# Fitting a nanobody to a hydrophobic sheet with a charge in it

Exposed beta strands can pose an awkward chemical problem. At this site on a carboxypeptidase-like protein from Flavobacteriaceae, aromatic and aliphatic side chains lie beside a glutamate. Covering the greasy groups is favorable, but taking water away from a charge has a cost, and a binder has to manage both.

The target sequence, possibly one domain of the protein: MCVMRFFIITFFFFISLQNFGQSFKMSSLIDDYNRNGEIEGVVFDGENESEPLIFAEVFVKETNMAVVTEIDGSFKLSLKPGKYSLLFSFIGYKSIEIKNIEVSSSSTIKLNQVLNALKIETSISEINTILKAK

The starting nanobody: QLQLVETGGGLVKPGGSLRLSCVVSGFDVRYRSMAWVRQAPGKELEWVSSILAAAGITYYEDSVKGRFTISTDNAKNTLYLQMSSLKPEDTAVYYCARPNGGYPDGTYYHWGQGTQVTVSS

Computed backbone of the complex, before any changes:
Amino acid sequence: MCVMRFFIITFFFFISLQNFGQSFKMSSLIDDYNRNGEIEGVVFDGENESEPLIFAEVFVKETNMAVVTEIDGSFKLSLKPGKYSLLFSFIGYKSIEIKNIEVSSSSTIKLNQVLNALKIETSISEINTILKAK
Amino acid sequence: QLQLVETGGGLVKPGGSLRLSCVVSGFDVRYRSMAWVRQAPGKELEWVSSILAAAGITYYEDSVKGRFTISTDNAKNTLYLQMSSLKPEDTAVYYCARPNGGYPDGTYYHWGQGTQVTVSS
């Protein structure tokens, strides 16, 4: 009688501890479900033997925020799950836009780009267009 | 409406200092990379310095490292270029600039009217 009652009480106490731990796990699962995904990659200079392009802008249209590439040409974005468009830009280079990038929770997307400089004959026309854009 | 207005240029002796200002409207300078570029008489446009204020990251062309400092005042939405130890080779029209975006082909770039810096004895 007392031993069986003692085991039942211990079993309920153990279940209560597991339910408390499940509450913590539930909270952790909710955090994981809503965790940021990552977009990362390298931007290369198409004009210089595909060397890294330092301080290229990676602009996220949906957030109106940007990051820049590091000395090795690398960039990293941490974004909530969703769909994004990235604009890759560098002064004197043609911009590239990548649309419809789907970021999932806790995922990593690898995305490399090559940017090319404006050509001299095109450069004069594009500089005038750039200066007139204000 | 998007505008970039440069001020602070002038005539200065070699070894002197100037601070250029660029007042920005139409976007937040914190969250876009900003640049100073220059054009000397008869020469191509030359990149000088860039900043992404939100990340605290700056980058300089080699000939201006240690002499020029790029910064922002986020409350005034203003970009600065503090220039010191000025040389005759720094003589140019200076423009503040934002990388491309907001036009159909992505080739448009927003520039100010420029401010003249002349370094001469």
């Amino acid at each position: 009688m007392c031993v069986m009652r003692f085991f039942i009480i211990t079993f309920f106490f153990f279940i209560s501890l597991q339910n408390f731990g499940q509450s913590f796990k539930m909270s952790s699962l909710i955090d994981d479900y809503n965790r940021n995904g990552e977009i990362e990659g390298v931007v290369f200079d198409g004009e210089n033997e595909s060397e890294p392009l330092i301080f290229a802008e990676v602009f996220v249209k949906e957030t109106n925020m940007a990051v820049v590439t590091e000395i090795d040409g690398s960039f990293k974005l941490s974004l909530k799950p969703g769909k994004y468009s990235l604009l890759f830009s560098f002064i004197g280079y043609k911009s590239i836009e990548i649309k419809n990038i789907e970021v999932s929770s806790s995922s990593t997307i690898k995305l490399n780009q090559v940017l090319n400089a404006l050509k001299i004959e095109t450069s004069i026309s594009e500089i005038n267009t750039i200066l007139k854009a204000k | 409406q998007l505008q970039l207005v440069e001020t602070g240029g002038g005539l200065v002796k070699p070894g002197g200092s100037l601070r250029l200002s660029c007042v920005v409207s139409g976007f937040d300078v914190r969250y876009r990379s900003m640049a100073w570029v220059r054009q000397a008489p008869g020469k191509e446009l030359e990149w000088v310095s860039s900043i992404l204020a939100a990340a605290g990251i700056t980058y300089y062309e080699d000939s201006v490292k240690g002499r020029f400092t790029i910064s922002t005042d986020n409350a005034k939405n203003t970009l600065y270029l503090q220039m010191s130890s000025l040389k005759p080779e720094d003589t140019a029209v200076y423009y503040c600039a934002r990388p491309n975006g907001g036009y159909p082909d992505g080739t448009y770039y927003h520039w100010g009217q420029g401010t003249q810096v002349t370094v001469s004895s």

All structures and binding effects described here are computed, with none measured. Numbering runs sequentially along each chain, without an antibody scheme. Each design mutates the template, meaning the best nanobody so far.

## The binding loops and the target's strands

The first design is R32->L + N100->L + Y108->I. In CDR1, R32 forms a salt bridge with target E57 and lies against target F59. In CDR3, N100 grazes target L87, and Y108 has no steady partner. The design ranks far lower, and its position on the target becomes uncertain. The lost charge pair is a plausible cause, though the three mutations cannot be separated.

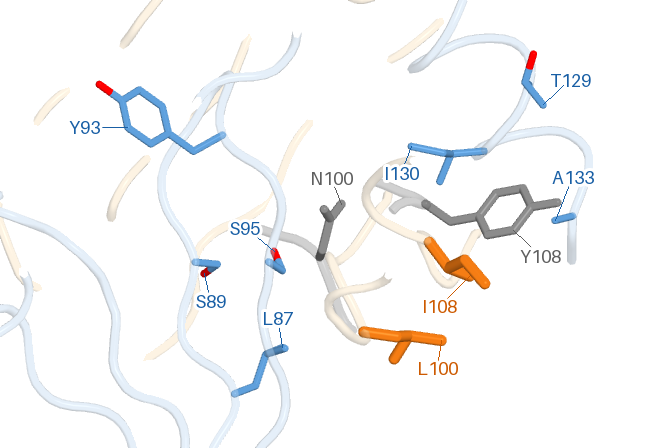
Y108->I and N100->L near target L87, S89 and S95, with old side chains gray, new ones orange and target residues blue. Only one of the repeated predictions is pictured each time, with dashes for its possible hydrogen bonds; only those that persist from model to model count as bonds in the text.

S50->Y changes a CDR2 serine that sits against target F55. Predicted affinity is far lower, with no reliable binding arrangement. There may be too little room here for a ring.

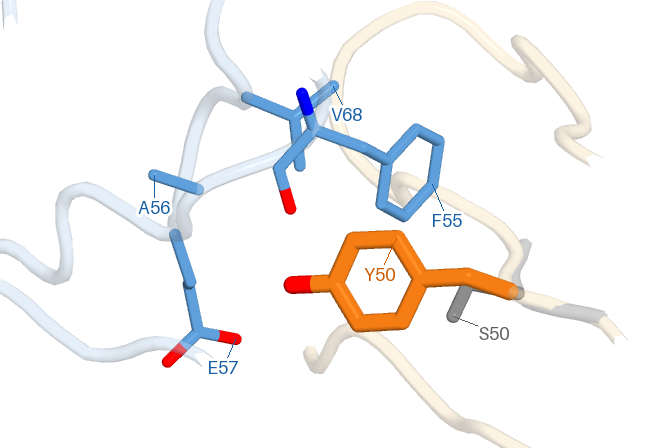
S50->Y laid onto the template's pose, beside target F55, E57 and V68.

Y31->W + R32->N + Y59->D alters the salt-bridging arginine and two tyrosines. Y31 touches target M65 and shares a backbone hydrogen bond with target A66, while Y59 in CDR2 covers target I54 and F55. This is a much poorer predicted binder, without a dependable pose. Removing the positive charge and putting a carboxylate beside hydrophobic groups could both contribute.

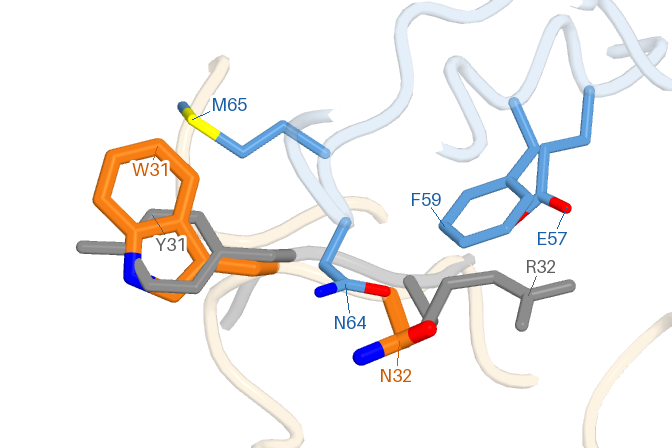
Y31->W and R32->N overlaid on the template's pose, near target E57, F59 and M65.

In L52->F + Y108->I, the CDR2 leucine starts out against target V67 and V68, and the tyrosine has no lasting contact. The modelled interaction gets stronger, and this design becomes the template. F52 keeps both valines and adds target F55 and A66, while I108 reaches target L118. The pose shifts, costing Y31 its backbone hydrogen bond. Broader hydrophobic contact may explain the gain, but neither mutation can be credited alone.

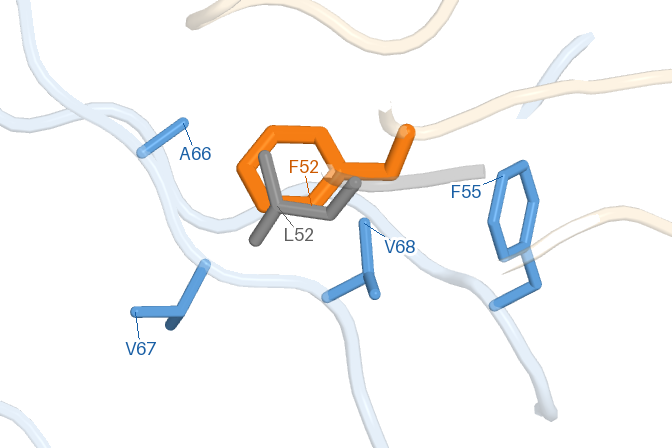
L52->F among target F55, A66, V67 and V68.

## CDR3 beside target L87, S89 and S95

N100->Y replaces an asparagine that now makes a backbone hydrogen bond to target S95. The design is predicted to bind worse. Y100 loses that bond and only brushes target S89, although Y31 regains its bond to target A66. The ring seems to add bulk with little packing in return.

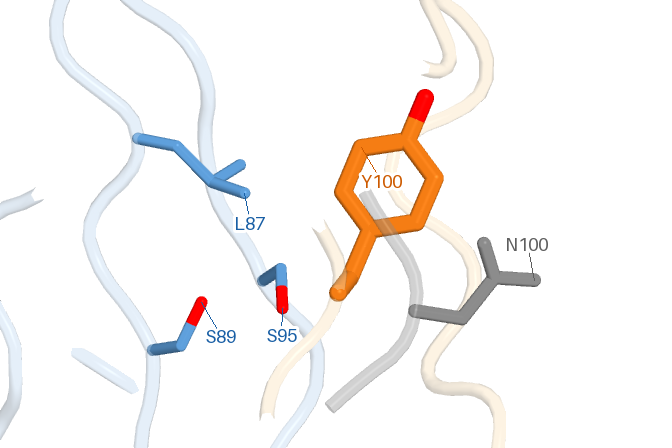
N100->Y near target L87, S89 and S95.

N100->D gives the same S95-bonded position a negative charge at almost the same size. Predicted affinity is higher, and D100 is carried forward. It only skims target L87, S89 and S95, but the nanobody shifts so that its P99 meets target F90 and its Y109 leaves target I91. The aspartate's own contacts do not explain the improvement.

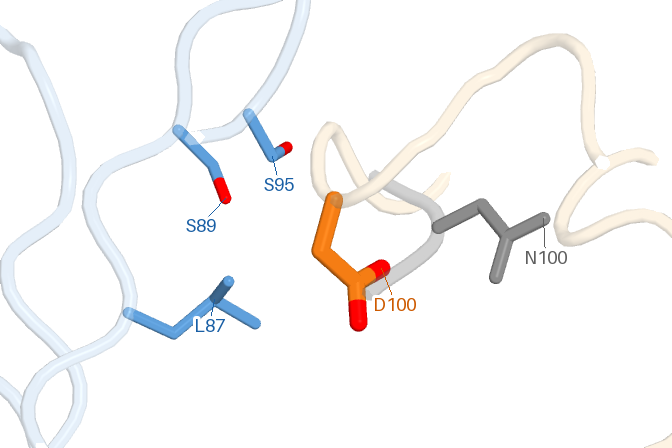
N100->D beside target L87, S89 and S95.

D100->L swaps that lightly touching carboxylate for a hydrocarbon. The modelled interaction gets much weaker. L100 hardly reaches target S95, and in the shifted pose binder H110 and W111 meet target K134 and L131, respectively. Together with the tyrosine result, this suggests that a small polar residue suits position 100, perhaps because it stays partly in water.

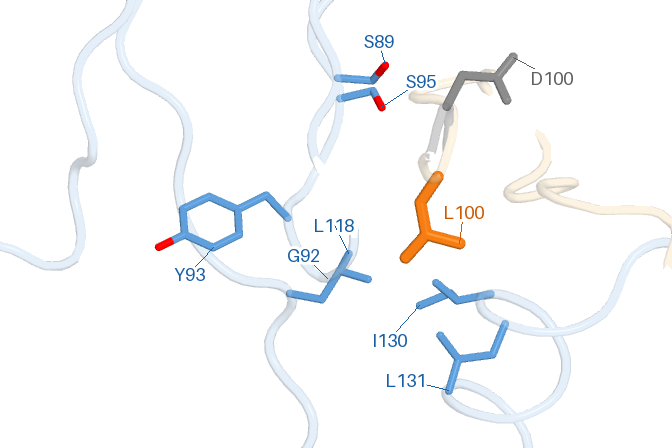
D100->L with target S89, Y93, S95 and L131.

## CDR1 and CDR3 around target E57 and I91

R32->Y + P99->S + D100->Q replaces the partner of target E57, a CDR3 proline resting on target S89, F90 and I91, and the lightly engaged aspartate. The design ranks far lower and cannot be placed with confidence. Lost charge pairing and a looser loop are both possible reasons.

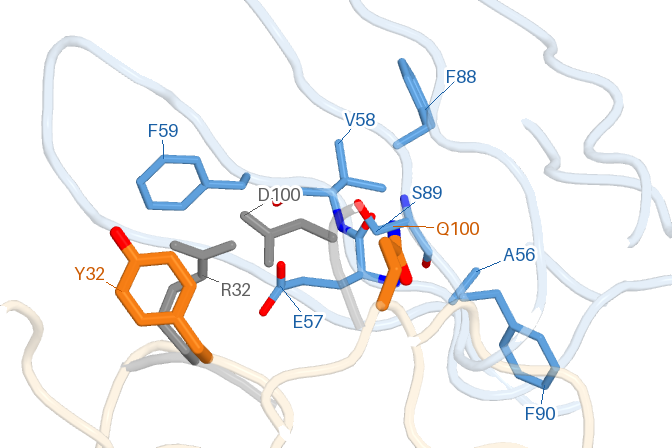
D100->Q and R32->Y on the template's pose, near target E57, F59 and S89.

Next is Y31->L + A35->Y + Y109->M. Y31 leans on target M65, A35 in CDR1 just reaches target I91, and Y109 in CDR3 has no stable contact. The result is a poorer predicted binder. Y35 and M109 both contact target I91, and Y35 also meets target F55, but L31 merely grazes target A66 and the shifted P99 loses target F90. The new packing apparently fails to repay what is lost.

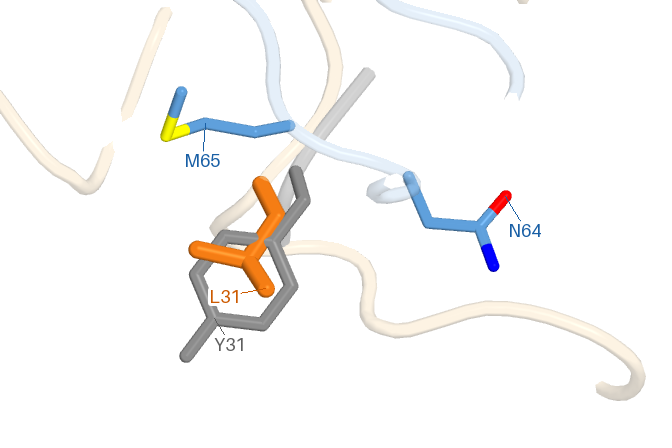
Y31->L beside target N64 and M65.

Y109->D changes only that unpartnered tyrosine. Predicted affinity is far lower, and no trustworthy complex emerges. Direct contacts do not explain this; the ring might support CDR3, or another negative charge might be unwelcome.

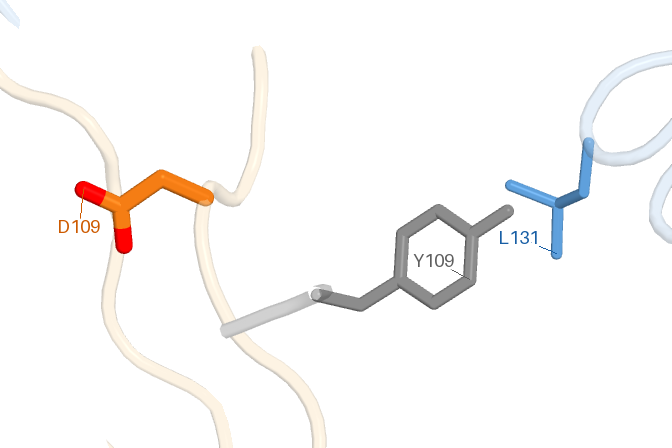
Y109->D laid onto the template's pose, near target L131.

R32->L + D105->R removes the arginine at target E57 and F59 and adds one at a CDR3 position with no steady target contact. The design is predicted to bind much worse, and its pose is unresolved. A positive charge elsewhere seems no substitute for the salt bridge, although R105 could do harm of its own.

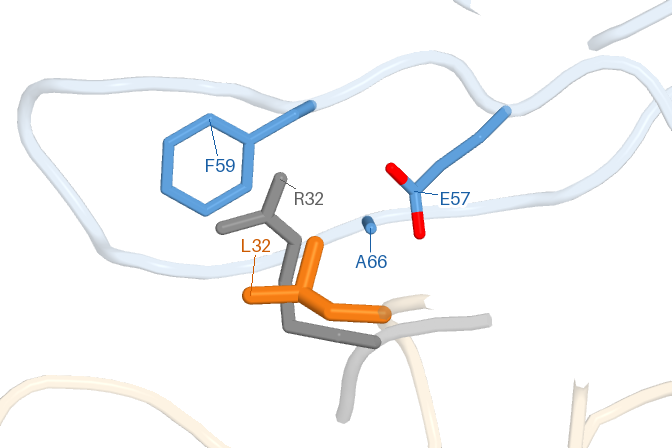
R32->L near target E57, F59 and A66.

S33->G removes the side chain of a CDR1 serine that touches target F55 and hydrogen bonds to target E57 through both backbone and side chain. The modelled interaction gets far weaker, leaving no credible pose. The hydroxyl probably helps satisfy the glutamate in place of water, and glycine may also loosen the loop.

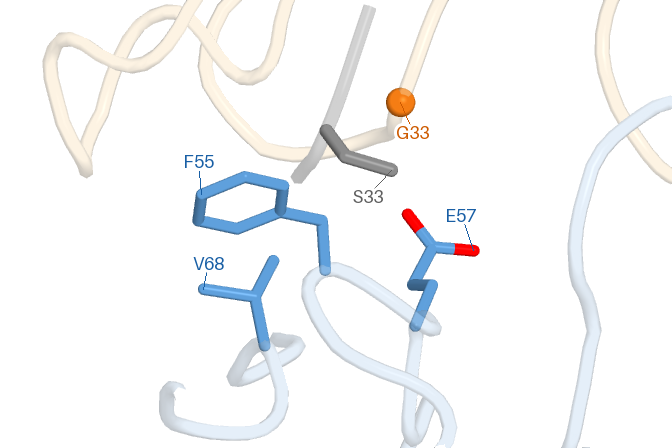
S33->G beside target F55, E57 and V68.

## The target's F55 patch and the contacts around it

F52->L + I57->L + G101->L spans two loops. In CDR2, F52 covers target F55, A66, V67 and V68, and I57 touches target F55. In CDR3, G101 makes a backbone hydrogen bond to target S95. The design ranks higher and becomes the template. Of those target partners, L52 keeps only the valines, L57 keeps F55, and L101 has no steady contact. The pose shifts, bringing framework W47 onto target I91 and binder Y59 onto target I54. The benefit may come from this reseating, with no single mutation shown to cause it.

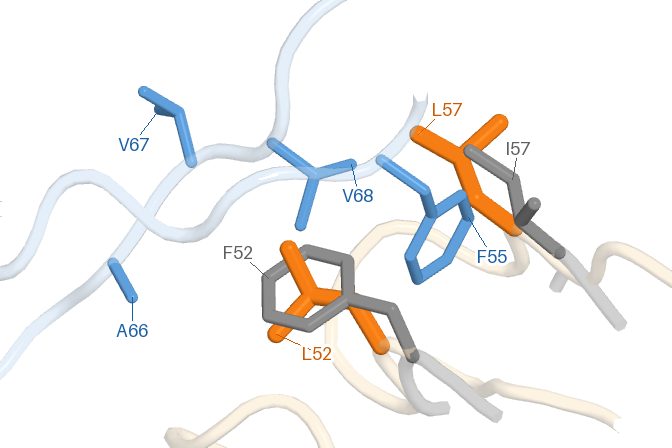
F52->L and I57->L with target F55, A66, V67 and V68.

Y31->F + Y59->A trims the tyrosine on target M65 and the one on target I54 and F55. Predicted affinity is about the same, so the template stays. In a shifted pose, F31 still meets M65, and A59 retains F55 but loses I54. Neither the first tyrosine's hydroxyl nor the second one's ring appears essential.

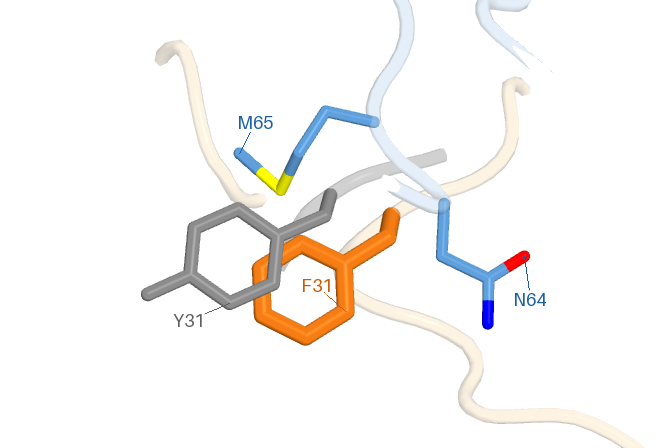
Y31->F next to target N64 and M65.

P99->I + Y103->H changes two CDR3 residues, the proline on target S89 and F90 and a tyrosine on target L118. This is a far poorer predicted binder, with no well-defined placement. Either the proline's backbone restraint or the tyrosine's packing could be what is missing.

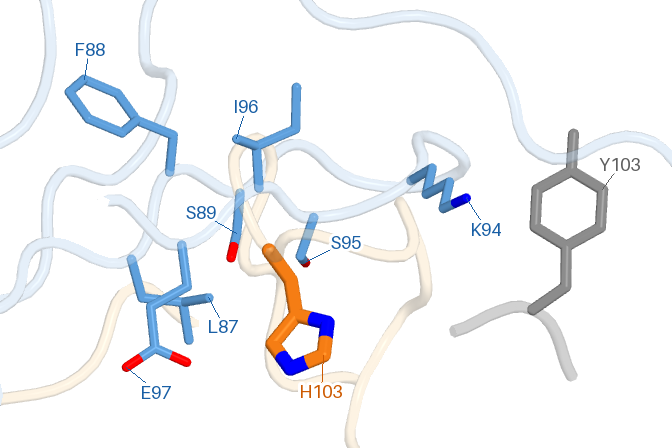
Y103->H overlaid on the template's pose, near target L87, S89 and S95.

L52->F + D100->L changes the leucine on target V67 and V68, along with the aspartate, which now rests on target L87 close to the like charge of target E57. The design ranks far lower. F52 again adds target F55 and A66, but L100 scarcely touches L87, and P99 slips off target F90. Leucine at 100 is the likelier culprit, since it also hurts alone. Removing an apparent repulsion does not guarantee a gain.

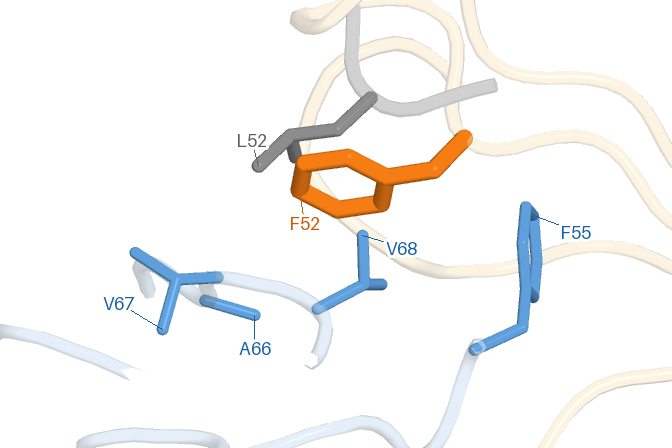
L52->F against target F55, A66, V67 and V68.

R32->H changes just the arginine that pairs with target E57 and lies on target F59. The modelled interaction gets much weaker, and no convincing pose remains. Histidine is shorter and mostly neutral, so it probably cannot maintain the salt bridge. That reading fits all the other replacements of R32.

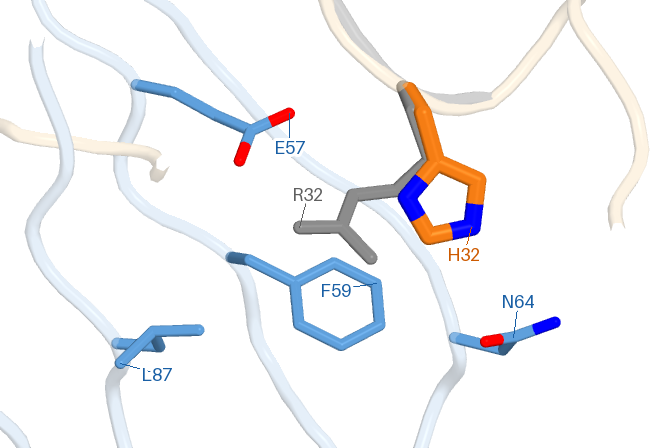
R32->H near target E57, F59, N64 and L87.

L57->Y + P99->G replaces the leucine on target F55 and the proline on target S89 and F90. The design is predicted to bind far worse. Yet Y57 keeps F55, adds target V68 and hydrogen bonds to target E70. G99 makes a backbone hydrogen bond with target I91, and the shifted pose puts binder P104 on target L87, S95 and I96. These contacts do not explain the drop, which may reflect the flexibility of glycine in place of proline.

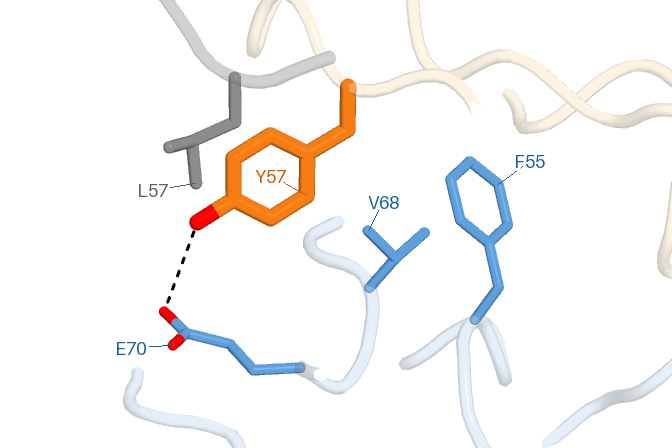
L57->Y beside target F55, V68 and E70.

## The whole interface

The best design comes from F52->L + I57->L + G101->L. It differs from the start by I57->L + N100->D + G101->L + Y108->I, with position 52 back at leucine. It ranks far higher than the start, and its interface is predicted with confidence.

Its sequence: QLQLVETGGGLVKPGGSLRLSCVVSGFDVRYRSMAWVRQAPGKELEWVSSILAAAGLTYYEDSVKGRFTISTDNAKNTLYLQMSSLKPEDTAVYYCARPDLGYPDGTIYHWGQGTQVTVSS

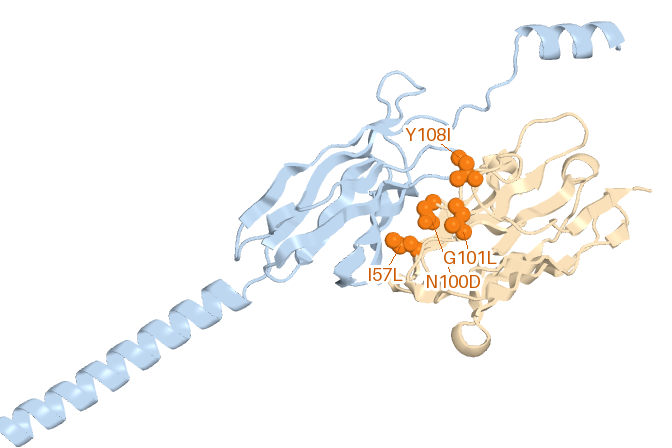
The final complex, with the target pale blue, the binder pale orange and side chains that differ from the start as orange spheres.

The predictions favor a binder that meets target E57 with arginine at 32 and serine at 33, and surrounds them with hydrophobic contacts. These include an aromatic ring at 31 for target M65, leucine or phenylalanine at 52 for target V67 and V68, and an aliphatic residue at 57 for target F55. Framework V37, W47 and W111 cover target I91, though none is varied here. In CDR3, the favored pattern is a short polar residue at 100, preferably aspartate, with proline at 99 and tyrosine at 103, although those two are changed only in combinations.

The predictions argue against removing either partner of target E57, placing a large ring at binder position 50, putting leucine or tyrosine at 100, or introducing aspartate at 109. They also favor judging the fit as a whole, since a design can gain contacts and still rank lower.